Interviewer: What chemical problem does this site pose?

Designer: The target, a DUF2489 domain-containing protein from Myxococcales, presents helices and loops where oily side chains lie beside acidic and basic ones. A nanobody has to cover the former while accommodating the latter. All structures and binding effects here come from evaluating computer-built interfaces, with nothing measured.

Interviewer: Here are the sequences, each numbered sequentially rather than by an antibody scheme.

Target: MAEVPPTIRMQLCIEDVLRNRVPLFDGVERLLGISEQVPELARDRDLRKLAELLAQVEHLPIGAARAHWQREALHRVDRELMELERRHQDAVFYACRRLQDALGRLLA

Starting nanobody: QVQLVETGGGLVQAGGSLRLSCAASGNIPTIDFMGWYRQAPGKQRELVAAIFLSGTINYADSVQGRFTISRDNAKNAVYLQMNSLTPEDTAVYFCNAILYVPGSYDRYYNYWGQGTQVTVSS

Each trial is compared with the template, the best design so far. What comes of L to Q at position 53, in CDR2, with Y to D at position 100, in CDR3?

Designer: The predicted effect is negative. The binder's Y100 rests against the target's L12, whereas D100 only grazes target R21. Q53, like the leucine, makes little contact, and binder T56 loses its hydrogen bond to target E15. Losing that bond or the aromatic ring may contribute.

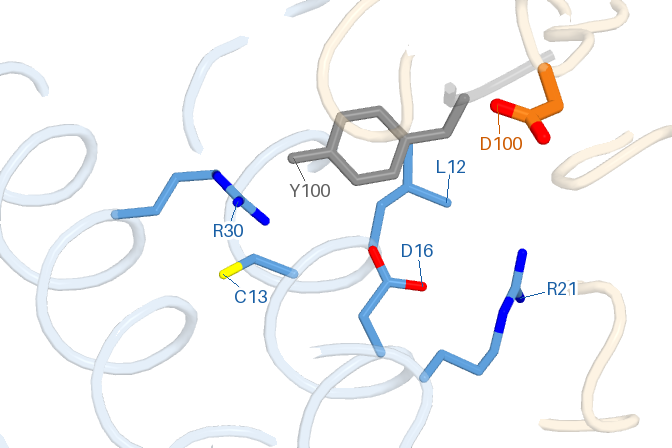
Y to D at position 100 near target L12, D16 and R21, with the old side chain gray, the new one orange and target residues blue. The close-ups each come from a single predicted structure, whose polar contacts are dashed; a bond that most other predictions lack is treated as absent in the text.

Interviewer: Within CDR3, what about Y to F at position 100, D to Y at position 106 and Y to G at position 108?

Designer: These are predicted to diminish binding. Position 100 moves from the target's L12 to its R21. Position 106 loses its salt bridge to target R9, and position 108 its packing against target V4 and R9. Neither finds another lasting partner, which plausibly explains the decline.

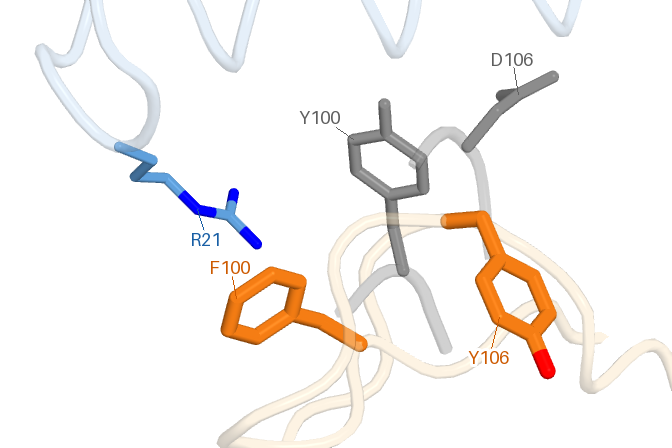
D to Y at position 106 and Y to F at position 100 with target R21, the old binder overlaid on the new pose.

Interviewer: And Y to R at position 59, in CDR2, with I to S at position 98, in CDR3?

Designer: The pair is predicted to be very harmful. No reliable binding arrangement emerges. Binder Y59 has no consistent target partner, but I98 lies against target V4, so removing that hydrophobic contact is one possible cause.

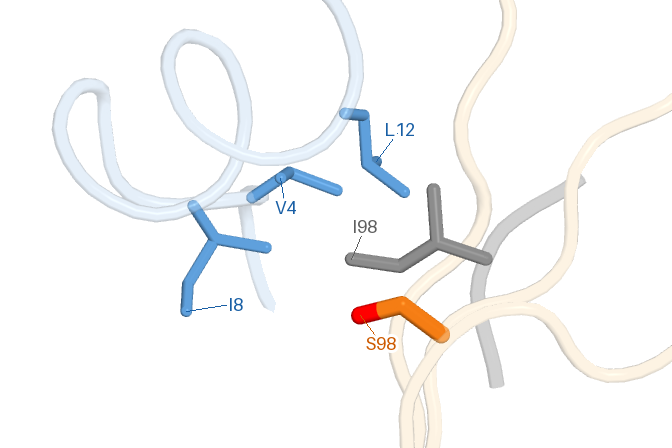
I to S at position 98 near target V4, I8 and L12.

Interviewer: In CDR2, how do F to M at position 52 and S to L at position 54 fare?

Designer: They are predicted to boost binding, and this becomes the template. M52 preserves the phenylalanine's contacts with target Q11, L12 and E15. Where serine hydrogen-bonds to E15, L54 makes a backbone hydrogen bond and nestles against both E15 and target R19. Binder D32 gains a salt bridge to R19, and binder P102 meets target D16 and R21. These additions may outweigh the lost bond between T56 and E15.

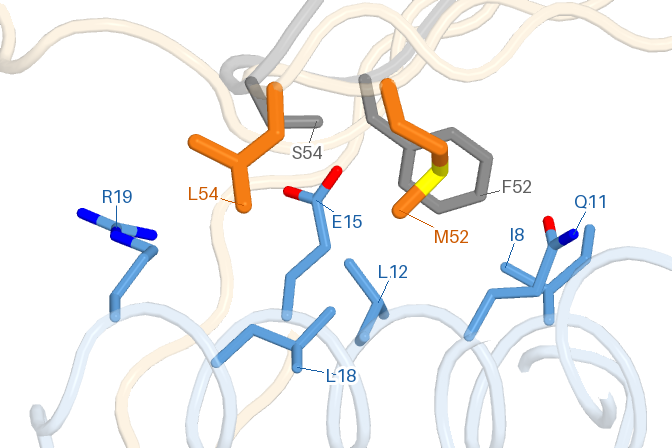
F to M at position 52 and S to L at position 54 near target Q11, L12, E15 and R19.

Interviewer: What happens with L to S at position 54 and T to I at position 56?

Designer: Here the predicted effect is negative. S54 hydrogen-bonds to target E15 but lacks the leucine's packing. In this template T56 hydrogen-bonds to target Q100, which isoleucine's side chain cannot do, and I56 merely brushes it. The salt bridge from binder D32 to target R19 also disappears.

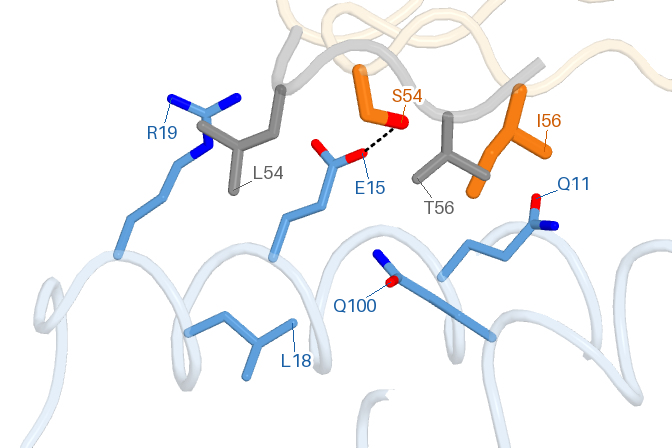
L to S at position 54 and T to I at position 56 near target E15, R19 and Q100.

Interviewer: Take L to K at position 54 with N to Y at position 110, in CDR3.

Designer: That is predicted to diminish binding sharply. The template's L54 lies against target E15 and R19, and its N110 against target V4. Lysine might repel R19, or tyrosine might crowd V4, but the new complex is too uncertain to tell.

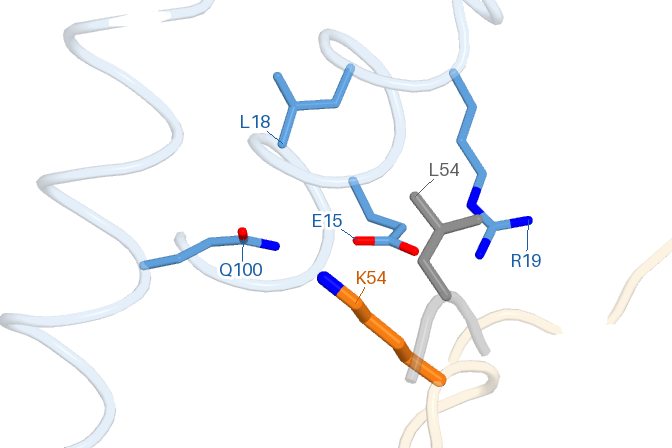
L to K at position 54 near target E15, R19 and Q100.

Interviewer: What about L to S at position 54 with Y to V at position 108?

Designer: The predicted effect is strongly negative, and the binder cannot be placed reliably. Its Y108 spans target V4, R9 and L12, a reach valine probably lacks, and the leucine that covers target E15 and R19 is removed too.

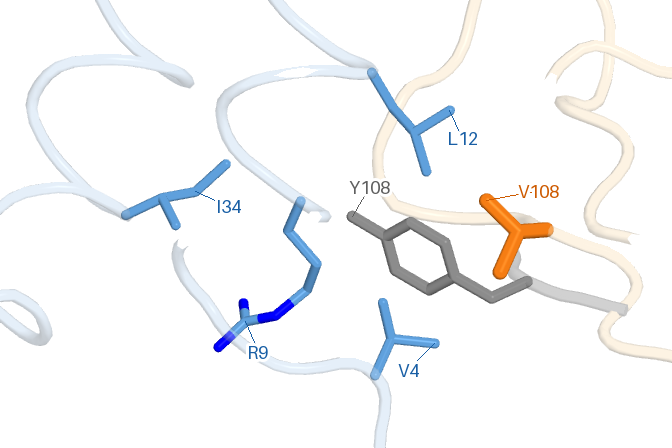
Y to V at position 108 near target V4, R9 and L12.

Interviewer: And L to S at position 54 with Y to F at position 105 and Y to H at position 108, both in CDR3?

Designer: The predicted effect is positive, so all three enter the template. The binder shifts. H108 trades the tyrosine's contacts for packing against target M1 and a hydrogen bond to target D16. S54 gives up leucine's packing but bonds to target E15 through both backbone and side chain. Neither residue at position 105 holds a contact. The benefit may come from the new fit as a whole, since the same serine appears in unfavorable combinations.

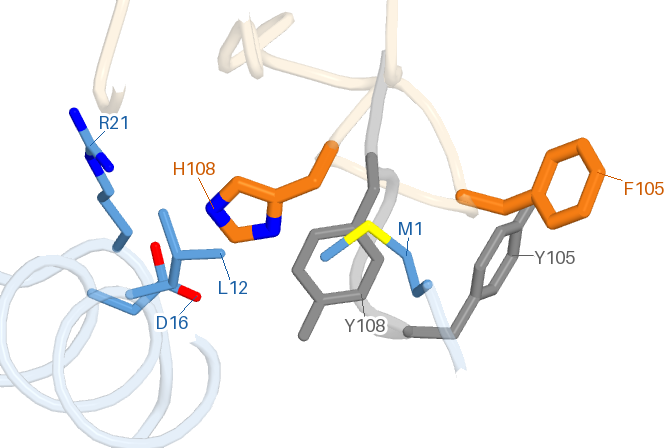
Y to H at position 108 and Y to F at position 105 near target M1, L12, D16 and R21, the old binder overlaid on the new pose.

Interviewer: How about F to L at position 33, in CDR1, and N to E at position 58, in CDR2?

Designer: Together they are predicted to be harmful. L33 still contacts target I8. N58, however, hydrogen-bonds to target Q11 and the backbone of target L103 and L106, whereas E58 bonds to target T7 and leans on I8 and L107. Glutamate cannot donate hydrogen bonds as an amide does, which may matter here.

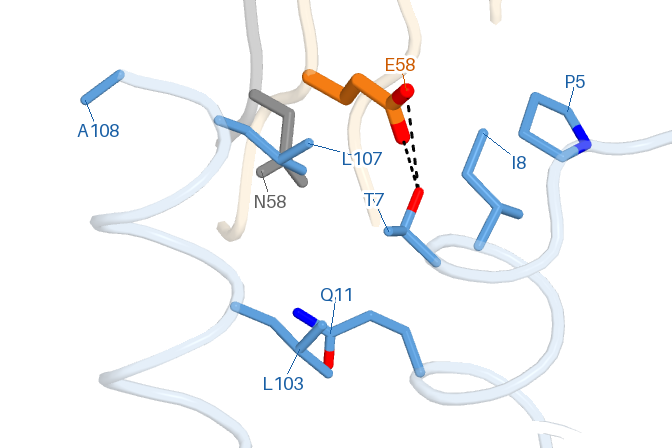
N to E at position 58 near target T7, Q11, L103 and L107.

Interviewer: Consider T to S at position 30, in CDR1, Y to W at position 59 and Y to S at position 100.

Designer: They are predicted to diminish binding greatly. S30 turns a faint contact with target R21 into a hydrogen bond, but S100 loses the tyrosine's packing there. W59 only skims target L107, losing the backbone hydrogen bond that Y59 now makes with target A108. Binder R107 also approaches target R21, hydrogen-bonding to its backbone but possibly repelling its charge.

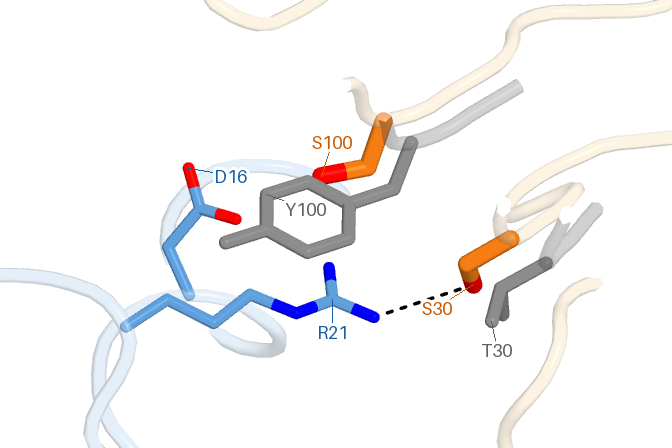
Y to S at position 100 and T to S at position 30 near target D16 and R21.

Interviewer: What follows from S to D at position 54, I to M at position 57, in CDR2, and R to M at position 107, in CDR3?

Designer: The predicted effect is negative. D54 replaces hydrogen bonds to target E15 with a like charge beside it, a likely penalty. M57 loses a marginal contact with target G104. M107 settles against target D16 and V22, which arginine hardly engages, but binder N58 loses its bonds to the target's backbone.

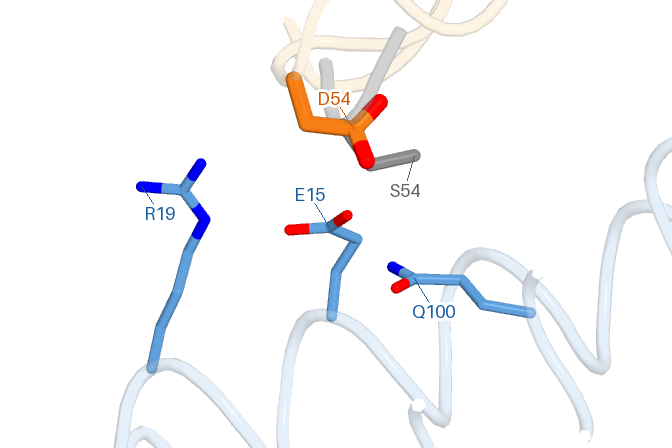
S to D at position 54 near target E15, R19 and Q100.

Interviewer: And M to F at position 52 with T to I at position 56?

Designer: This pair is predicted to be helpful and is carried into the template. M52 contacts target Q11 and L12, while F52 also reaches I8, E15 and L107. I56 sits against target Q100, which threonine now only grazes. Both substitutions reverse or repeat earlier ones, so the shifted pose may be what lets these hydrophobic side chains fit well.

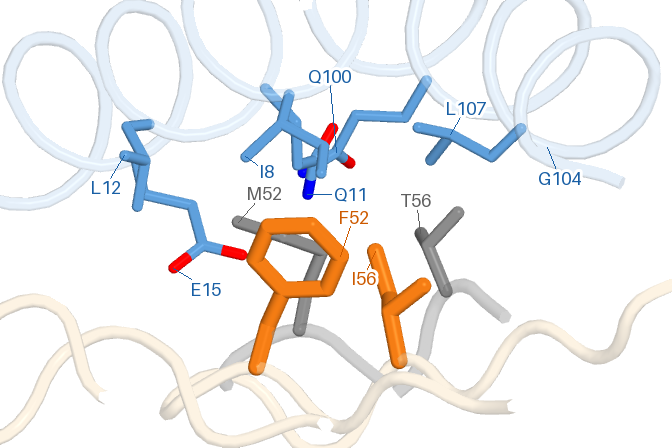
M to F at position 52 and T to I at position 56 near target I8, Q11, L12, E15, Q100 and L107.

Interviewer: In CDR1, what about D to I at position 32 and F to W at position 33?

Designer: These are predicted to be very harmful, leaving no dependable structure. Binder D32 forms a salt bridge with target R21, despite lying near acidic D16. Isoleucine cannot keep that bridge, and tryptophan may be too bulky where F33 meets target I8.

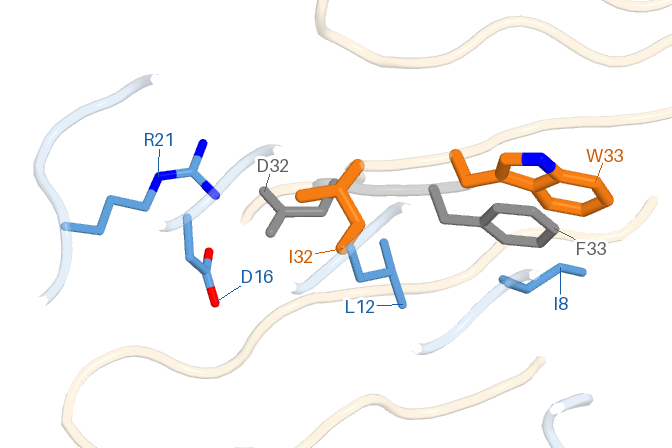
D to I at position 32 and F to W at position 33 near target I8, D16 and R21.

Interviewer: Suppose we make D to R at position 32 and F to Y at position 105.

Designer: The predicted effect is strongly negative, again without a trustworthy pose. Arginine could repel the aspartate's partner, target R21. Binder F105 now lies against target V22, where an added hydroxyl might be unwelcome. Neither cause is isolated.

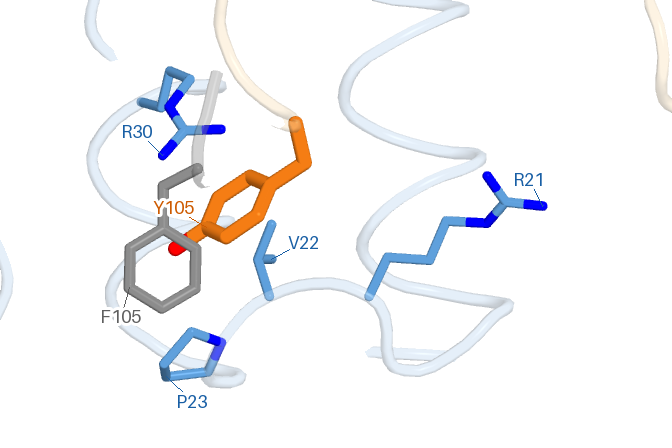
F to Y at position 105 near target R21, V22, P23 and R30.

Interviewer: What of L to E at position 53, S to Y at position 54 and D to F at position 106?

Designer: The combination is predicted to diminish binding substantially. E53 exchanges packing against target R19 for a salt bridge. Y54 stays against target E15 but hydrogen-bonds to Q11 instead, and binder F52 loses contact with E15. F106 meets target V22 and R30 but forfeits the aspartate's salt bridge to R30. The new contacts apparently fail to compensate.

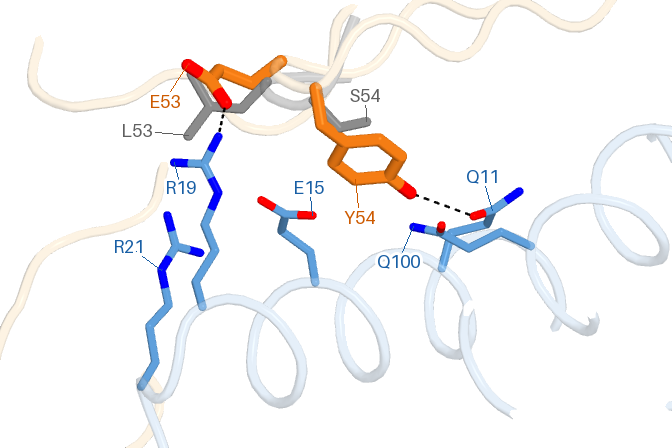
S to Y at position 54 and L to E at position 53 near target Q11, E15 and R19.

Interviewer: And F to T at position 52, S to K at position 54 and F to A at position 105?

Designer: They are predicted to be highly harmful. T52 retains only a trace of contact with target Q11, leaving the ring's broad patch. K54 hydrogen-bonds to target Q100 rather than E15, A105 lets go of target V22, and the binder shifts. Lost hydrophobic coverage probably contributes.

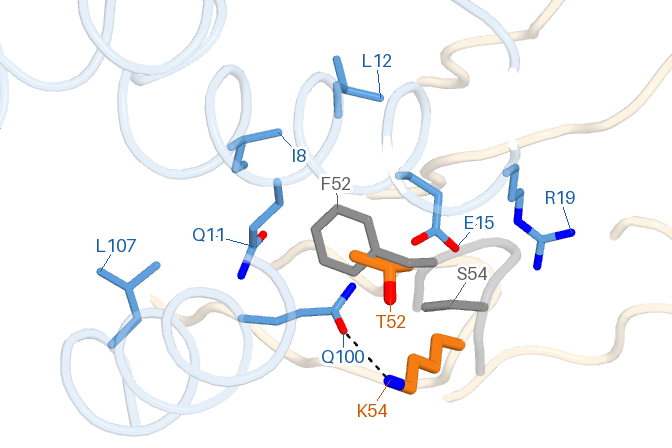
F to T at position 52 and S to K at position 54 near target I8, Q11, L12, E15, Q100 and L107.

Interviewer: How does S to Y at position 54 do with H to W at position 108?

Designer: The predicted effect is strongly negative. Y54 lies along target E15 and R19, hydrogen-bonding to R21 instead of E15. W108 leaves target M1 for V4, R9 and L12. Binder D32 loses its salt bridge to R21 and L53 its contact with R19, suggesting that the larger rings disturb the surrounding fit.

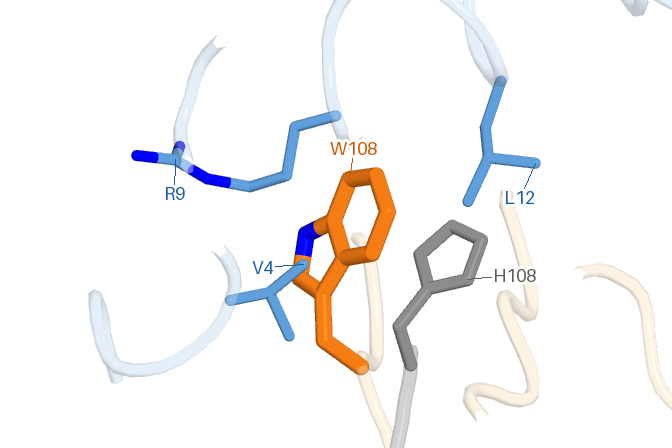
H to W at position 108 near target V4, R9 and L12, the old binder overlaid on the new pose.

Interviewer: What about N to Y at position 58, Y to V at position 100 and H to Y at position 108?

Designer: These are predicted to diminish binding. Y58 covers target G104 and L107 but loses the asparagine's hydrogen bond to the G104 backbone. Position 100 moves from target R21 to L12, and position 108 from target M1 to V4, R9 and L12. Binder F52 also loses target L107. The contacts do not single out a cause.

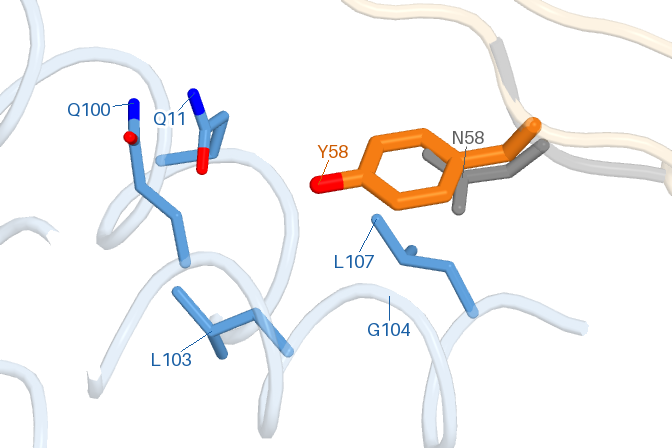
N to Y at position 58 near target Q11, G104 and L107.

Interviewer: Which design is best overall?

Designer: The template from trial 12, which is predicted to bind far better than the start and has a confidently modelled interface. Its net substitutions are T to I at position 56, Y to F at position 105 and Y to H at position 108.

Final nanobody: QVQLVETGGGLVQAGGSLRLSCAASGNIPTIDFMGWYRQAPGKQRELVAAIFLSGIINYADSVQGRFTISRDNAKNAVYLQMNSLTPEDTAVYFCNAILYVPGSFDRHYNYWGQGTQVTVSS

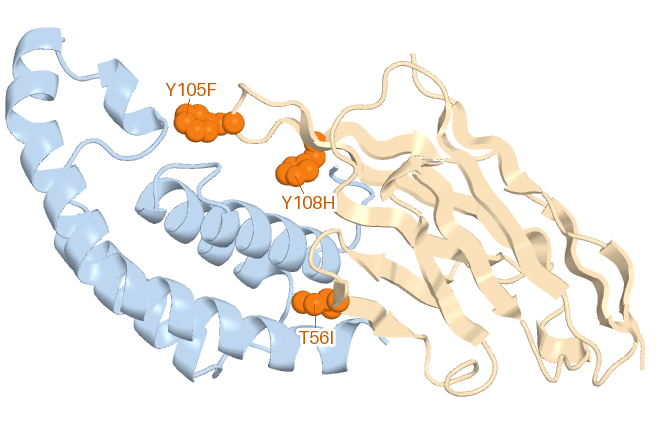
The whole final complex, with the target pale blue, the binder pale orange and side chains that differ from the start as orange spheres.

Interviewer: What does this target want from a binder?

Designer: The predictions favor hydrophobic coverage with well-placed polar partners, though substitutions come in groups, so each preference is an inference. For coverage, binder F52 spans the target's I8, Q11, L12, E15 and L107. Binder F33 meets target I8, and I98 meets M1, V4 and L12. Around them, binder L53, I56, Y100, F105 and H108 lie against target R19, Q100, R21, V22 and M1, respectively.

On the polar side, they favor acids at binder positions 32 and 106 for target R21 and R30, a small hydrogen-bonding serine at 54 for target E15, and amides at 58 and 110 for the target's G104 backbone and E3. Leucine also suits position 54 in the earlier pose. They disfavor combinations that put a charge or tyrosine at 54, remove the acid at 32, or shrink the side chains at 52, 98 or 100.